# Substitutions in a minibinder modeled against a DUF1798 family protein

The target was a DUF1798 family protein from Bacillales.

Target sequence: MDSNKFQTLKLLTEKLRLKNKALHDIFIERTTHPEEEIDFFGMVKPFADELKEILEEFEPLVMTWVRECHPKYVYPLQVENLVENLSIVSVTAFQKDTRRKRFLNTIHAIDYALDTILEQLMGQEQKPD

Starting binder sequence: PPDPEPPEGERSLDEAEEFLEYLRHVLEILKRHSADDGDGDDVRSFQKLIRKFERRFEEEASR

Structure prediction before any mutation:
Amino acid sequence: MDSNKFQTLKLLTEKLRLKNKALHDIFIERTTHPEEEIDFFGMVKPFADELKEILEEFEPLVMTWVRECHPKYVYPLQVENLVENLSIVSVTAFQKDTRRKRFLNTIHAIDYALDTILEQLMGQEQKPD
Amino acid sequence: PPDPEPPEGERSLDEAEEFLEYLRHVLEILKRHSADDGDGDDVRSFQKLIRKFERRFEEEASR
Repeated sequence: MDSNKFQTLKLLTEKLRLKNKALHDIFIERTTHPEEEIDFFGMVKPFADELKEILEEFEPLVMTWVRECHPKYVYPLQVENLVENLSIVSVTAFQKDTRRKRFLNTIHAIDYALDTILEQLMGQEQKPD
Repeated sequence: PPDPEPPEGERSLDEAEEFLEYLRHVLEILKRHSADDGDGDDVRSFQKLIRKFERRFEEEASR
């Protein structure tokens, strides 16, 4: 995998971690507030658009990395689940009716998957051979 | 294909249709995950959200 693509993948993985944390914080601090009303065009869509742009670049790079560099513990199905879970929480984070325990479990699964990917990227960066 | 930038009203409708498509896509993902669990509460809540969005979109399109 090309060195520039490798560094881009690392950057995108870190951006997704920040987006996942932002979704967690939005749900806990804003969405559950009694007066908060969902703002489709002011909050939900802009967040989803940013996430979609990141994921459109991330998914082909991470799949190429899995295929070519054979990271430990990272498989195509896990990447597919990660992308799907991010898509789900990108909206459910803004819903008052979202079940808290299921939402937080999904946030934690996303975070775990991203941490695993980042650990493998950093490990391969230190041991090129 | 990219068209010239539409009048502002049409641009808003295009953005709303685009977002509705995204919401429906996420709903299909959620349905697959809920079929695995056997728990449909999140699907029902999400369907209510989509209907709320559709109502707001229809109201604005009528103005």

All structures and outcomes below were computed, and none was measured in a binding experiment.

Step 1. A16H and R56K were made together. Binder Ala16, in helix 1, touched target Phe41. Binder Arg56, in helix 2, paired with target Glu37, hydrogen-bonded to the Ile38 backbone and lay against Phe40. The substitutions reduced predicted affinity. His16 still touched target Phe41, but Lys56 made no lasting contact. Losing arginine's broad guanidinium group was a plausible cause, although neither substitution was tested alone.

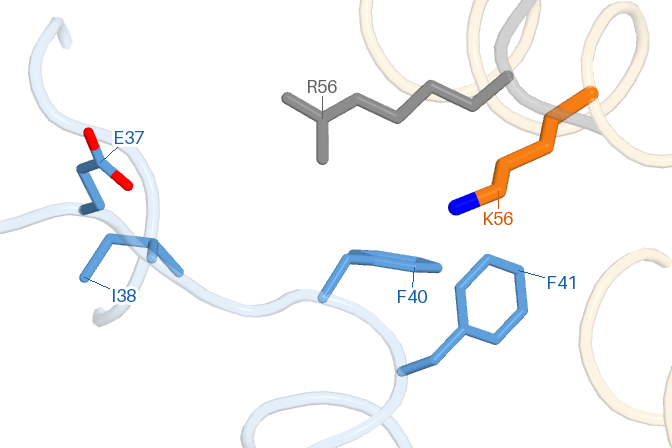
R56K near target Glu37, Ile38 and Phe40, with the old side chain gray, the new one orange and target residues blue. These views use one predicted model apiece and draw its polar contacts as dashes; a bond that most other predictions lack is treated as absent in the text.

Step 2. Y22L and V26Q altered helix 1, where Tyr22 touched target Ala48 and hydrogen-bonded to Ser90, and Val26 rested against target Ser87 and Ile88. Carrying both, the binder formed a far weaker predicted interaction than the running best. It could not be placed reliably. Removing the tyrosine hydroxyl, putting a polar amide beside target Ile88, or both may have been responsible.

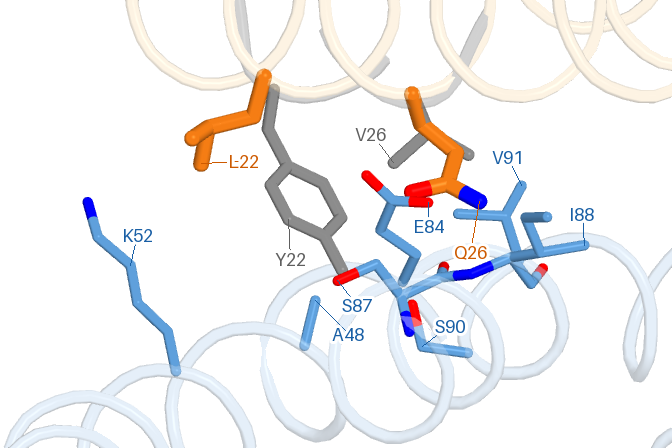
Y22L and V26Q, overlaid on the earlier design's pose, near target Ala48, Ser87, Ile88 and Ser90.

Step 3. F53Y added a hydroxyl to a helix 2 ring that lay against target Phe40 and Phe41. When modeled, it appeared to impair binding. Tyr53 kept those contacts and hydrogen-bonded to the backbone of both residues, while binder Ala16 and Leu49 lost contacts. The new hydrogen bonds may not have compensated for the rearranged packing.

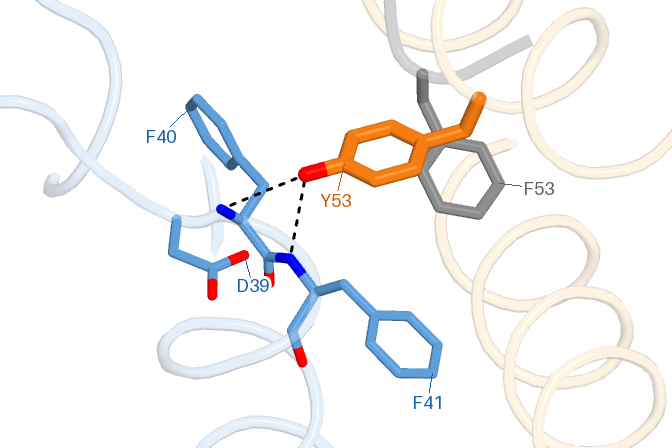
F53Y beside target Phe40 and Phe41.

Step 4. D42S shortened a helix 2 residue that lay against target Arg102 and formed a salt bridge with it. The variant's predicted binding underperformed the running best. Ser42 had no persistent partner, and binder Asp41 lost its salt bridge to target Arg99. Serine was probably too short to maintain contact here.

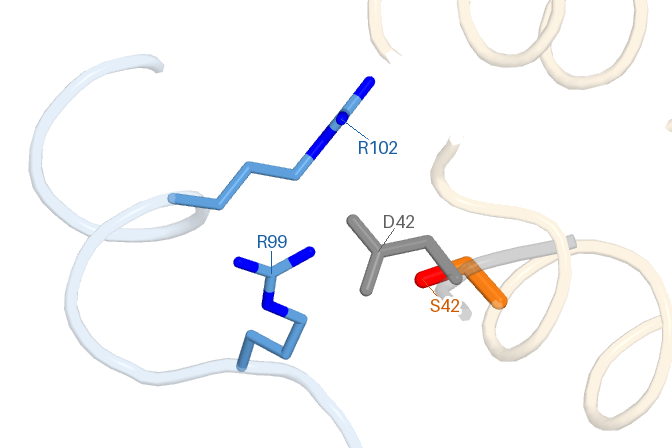
D42S near target Arg99 and Arg102.

Step 5. F53W enlarged the binder ring that touched target Phe40 and Phe41. It seemed to diminish predicted affinity. Trp53 retained both partners, and new contacts formed nearby, but binder Leu49 lost target Ile38, as it had with F53Y. The contacts gave no clear explanation, though extra bulk may have disturbed neighboring packing.

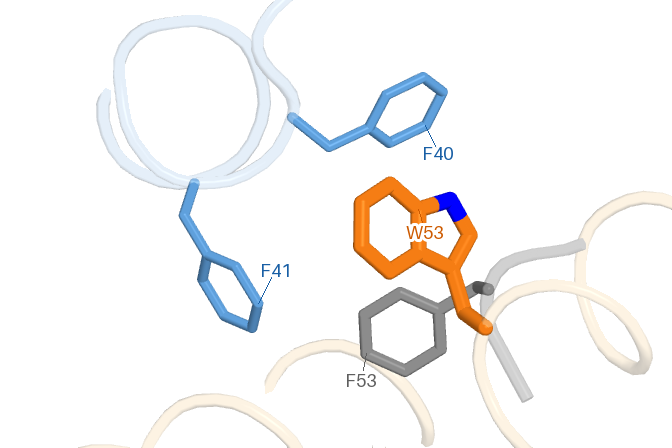
F53W beside target Phe40 and Phe41.

Step 6. H33Y and D41S were combined. Binder His33, in helix 1, hydrogen-bonded to target Glu84 and touched Ile88, while binder Asp41, in helix 2, paired with target Arg99. In the model, the variant looked like a much worse binder than the running best. No dependable pose emerged. Polar anchors on both helices may have been disrupted, but their contributions could not be separated.

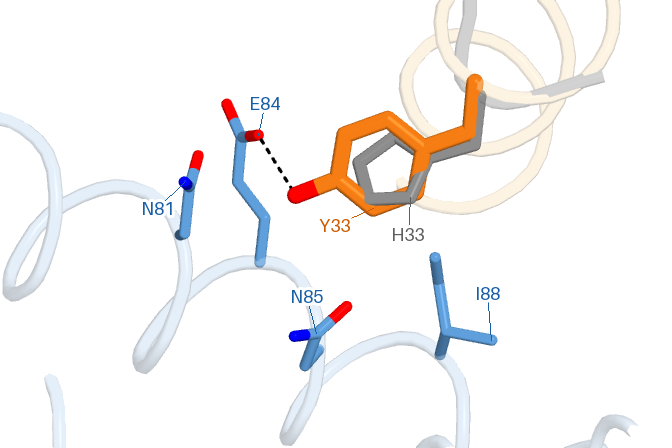
H33Y near target Asn81, Glu84, Asn85 and Ile88.

Step 7. D41N neutralized the binder aspartate that formed a salt bridge with target Arg99. The substitution reduced predicted affinity. Asn41 only grazed that arginine, and binder Asp39 lost its salt bridge to target Arg102. Because asparagine and aspartate are similar in size, the negative charge probably mattered.

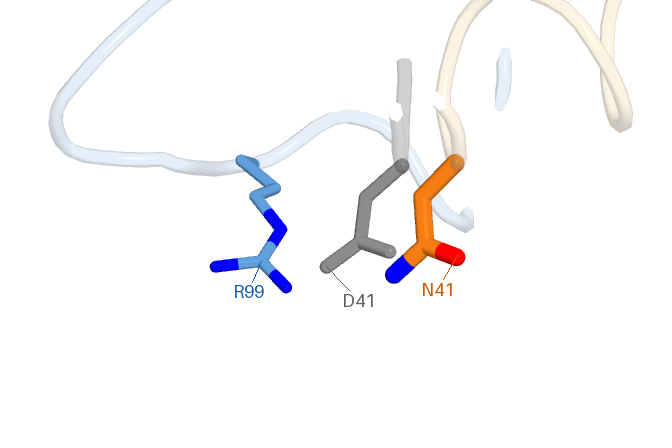
D41N near target Arg99.

Step 8. D42R and F53Y were made together in helix 2, where Asp42 paired with target Arg102 and Phe53 touched target Phe40 and Phe41. Carrying both, the binder formed a stronger predicted interaction than the running best, and both were carried forward. Arg42 lay against target Arg102 despite their like charges, and Tyr53 touched only Phe40. Binder Glu18 gained a salt bridge to target Lys45, and binder Phe19 reached target Phe41. Since F53Y alone had fared worse, D42R appeared to make the difference, at least alongside Tyr53. Arginines can stack, so contact with target Arg102 may have mattered more than charge, which would also fit D42S.

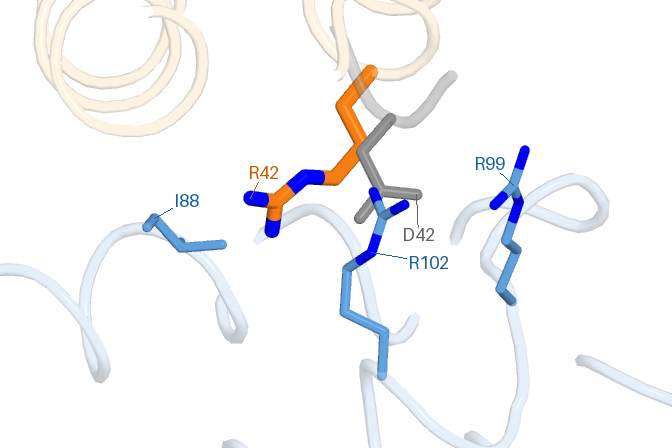
D42R near target Ile88, Arg99 and Arg102.

Step 9. F46W enlarged a helix 2 residue that touched target Val91 and Gln95. When modeled, it appeared to impair binding severely. Trp46 met target Ile88, Val91 and Thr92, but the binder shifted, and its Phe19, Ile29 and Ser45 each lost a contact. The indole was probably too large to fit without displacing the helices.

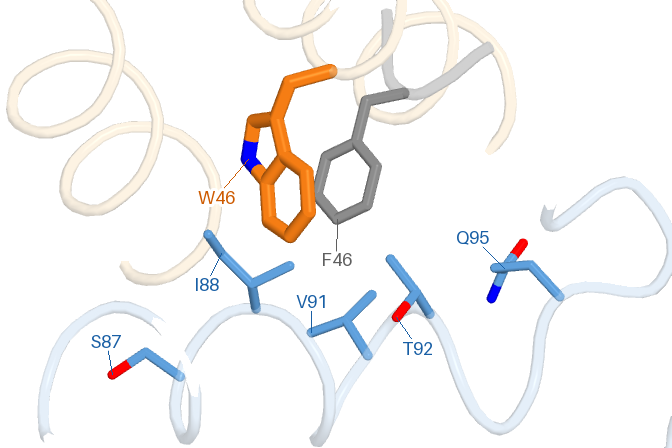
F46W near target Ile88, Val91, Thr92 and Gln95.

Step 10. F19A removed a helix 1 ring that lay among target Phe40, Phe41, Val44 and Lys45. The variant's predicted binding fell far short of the running best. Ala19 reached only Phe40 and Lys45, and binder Phe57 also lost target Phe41. A methyl group presumably could not fill this largely hydrophobic site.

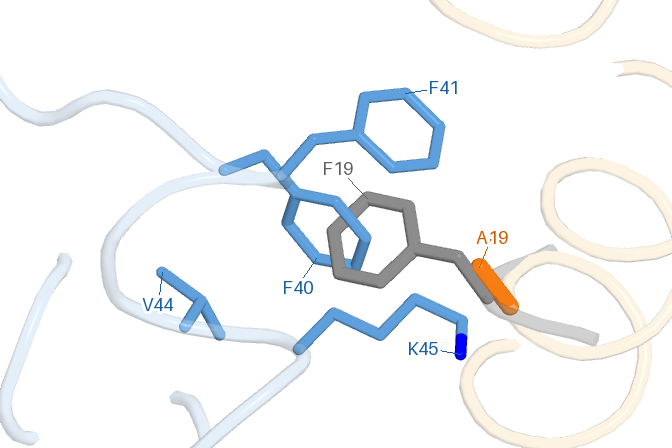
F19A among target Phe40, Phe41, Val44 and Lys45.

Step 11. L49Y replaced a helix 2 leucine that rested against target Phe40. It seemed to diminish predicted affinity greatly. Tyr49 met target Val91 and Gln95 instead, while binder Phe19 and Phe57 both lost target Phe41. The larger, more rigid side chain probably could not occupy the leucine's place and loosened the aromatic cluster.

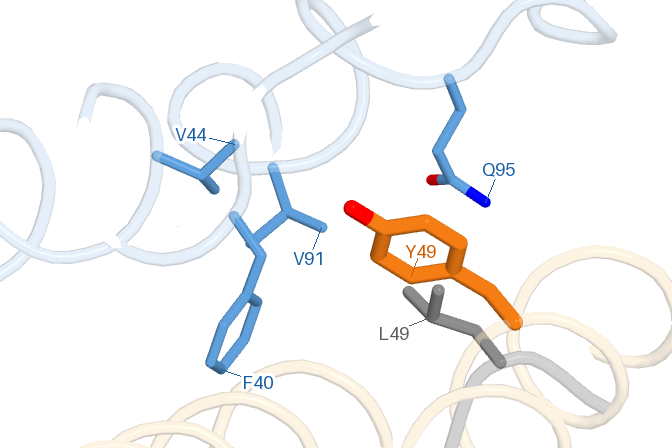
L49Y near target Phe40, Val44, Val91 and Gln95.

Step 12. E15Q and Y53R were combined. Binder Glu15, in helix 1, only brushed target Phe41 and Lys45, whereas binder Tyr53 lay against target Phe40. In the model, the variant looked like a far worse binder than the running best. Its placement was uncertain. Exchanging a ring for a charge at the hydrophobic patch was a plausible cause, but both substitutions also made the binder more positive near target Lys45.

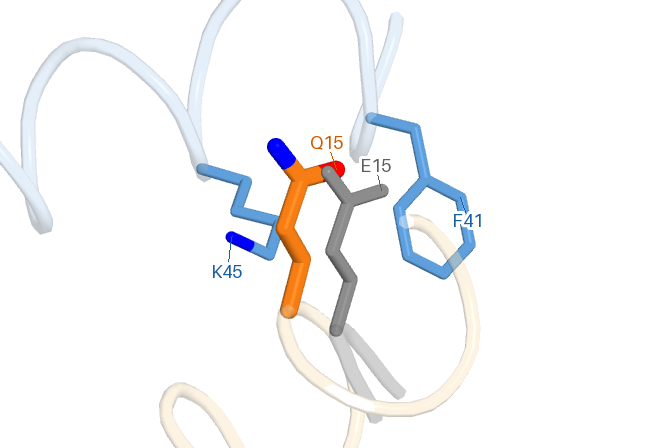
E15Q near target Phe41 and Lys45.

Step 13. L30I moved the branch point of a helix 1 side chain that touched target Ile88. The substitution was roughly neutral for predicted affinity and was not retained. Ile30 kept that contact, and binder Val26 gained one with target Val91. Either aliphatic isomer apparently suited the site.

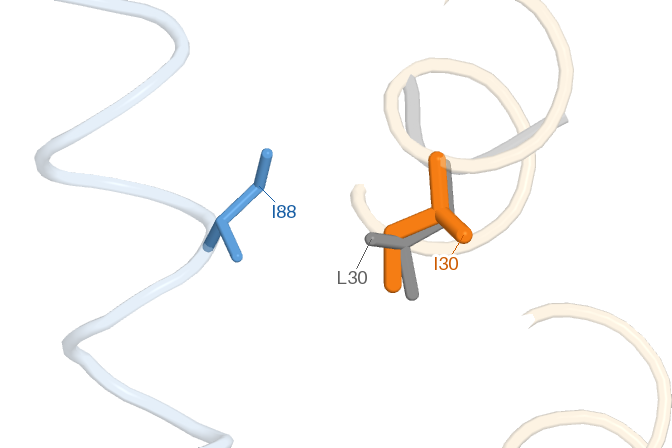
L30I beside target Ile88.

Step 14. D39N and F57L were made together. Binder Asp39, in the loop between the helices, paired with target Arg102, and binder Phe57, in helix 2, touched target Phe41. Carrying both, the binder formed a weaker predicted interaction than the running best. Neither new residue held a contact, although binder Asp37 took up a salt bridge with target Arg102. Either the lost loop interaction or the lost ring could have accounted for the decline.

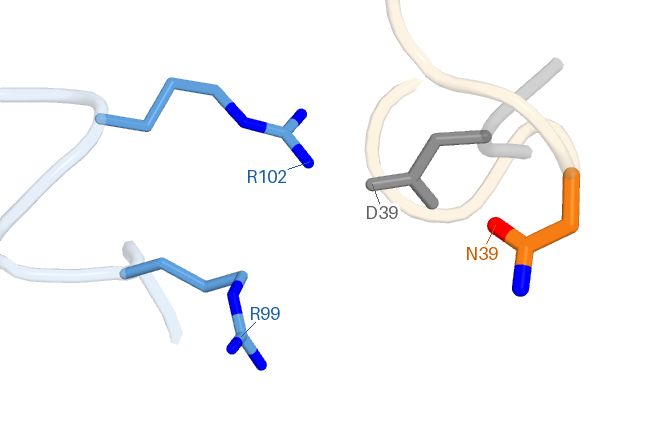
D39N near target Arg99 and Arg102.

Step 15. D39E lengthened the loop residue that paired with target Arg102 while preserving its charge. When modeled, it appeared to impair binding substantially. Glu39 found no stable partner, and binder Phe19 lost target Phe41. Charge alone was evidently insufficient, and aspartate's length or its effect on loop shape may have been important.

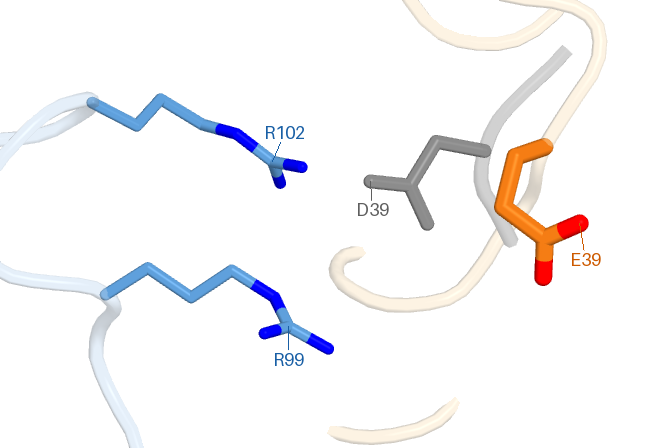
D39E near target Arg99 and Arg102.

Step 16. F46M replaced the binder ring that touched target Val91 and Gln95 with a flexible, unbranched side chain. The variant's predicted binding outperformed the running best, and the substitution was carried forward. Met46 touched only target Val91. Binder Glu18 lay more closely against target Lys45, while binder Val26 lost target Ile88. Together with F46W, this suggested a confined site where a slimmer hydrophobic residue fitted more easily.

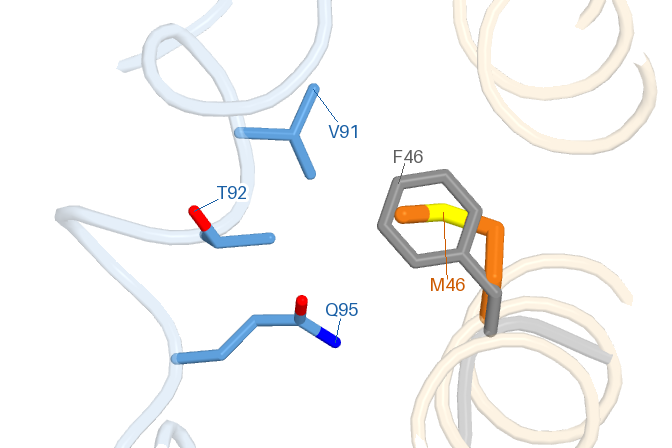
F46M near target Val91, Thr92 and Gln95.

Step 17. L23F enlarged a helix 1 residue that touched target Val91. It seemed to diminish predicted affinity. Phe23 kept Val91 and also reached target Phe40, but binder Glu18 lost its packing against target Lys45. The ring may have crowded the middle of the interface despite its added contact.

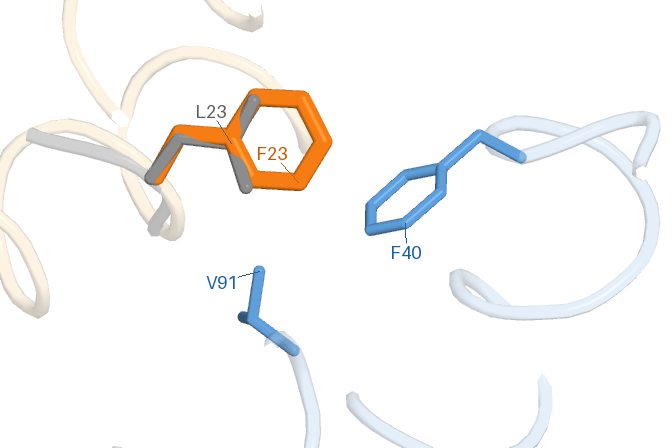
L23F near target Phe40 and Val91.

Step 18. A35Y placed a ring at a helix 1 position with no sustained target contact. In the model, the variant looked like neither a better nor a worse binder than the running best, and it was not retained. Tyr35 also stayed clear of the target, which probably explained the lack of effect.

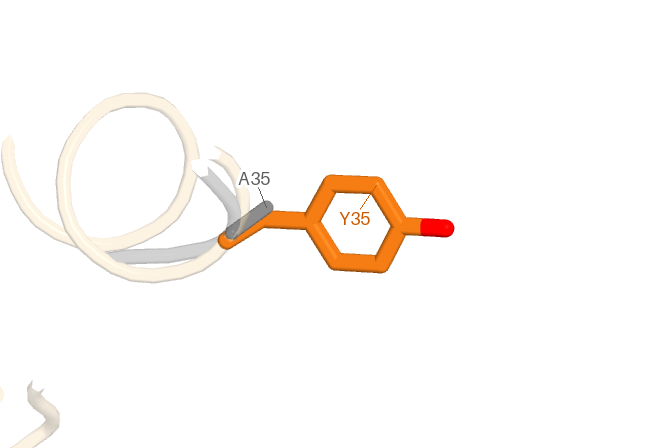
A35Y, with no target residue near enough to be drawn.

The best design overall came from step 16 and carried D42R, F46M and F53Y. It was predicted to bind far better than the starting design, with a confidently modeled interface.

Final binder sequence: PPDPEPPEGERSLDEAEEFLEYLRHVLEILKRHSADDGDGDRVRSMQKLIRKYERRFEEEASR

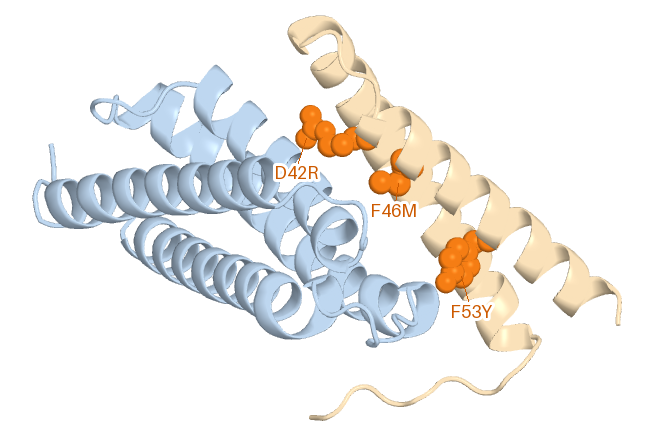
The final complex, with the target pale blue, the binder pale orange and side chains that differ from the start as orange spheres.

The predictions favored a closely fitted hydrophobic center. Target Phe40, Phe41, Val44 and Lys45 called for a large ring at binder position 19, supported by Leu49 and the aromatic residues at 53 and 57. Tyr53 was favored only in combination with Arg42. The surface around target Ile88 and Val91 suited moderately sized nonpolar side chains: leucine at binder position 23, leucine or isoleucine at 30, and methionine at 46. Binder Tyr22 and Val26 also appeared important, although they were tested only as a pair.

Around this center, the predictions favored aspartates at binder positions 39 and 41, facing target Arg99 and Arg102, and a long arginine at 42 lying against Arg102. Binder Arg32 and His33 engaged target Glu84, Glu18 paired with target Lys45, and Ser45 hydrogen-bonded to target Gln95 and Asp97, but none of these was tested individually. The predictions disfavored shrinking binder Phe19, neutralizing Asp41, lengthening Asp39 and adding bulk at positions 23, 46 or 49, even where the larger side chain reached new target residues.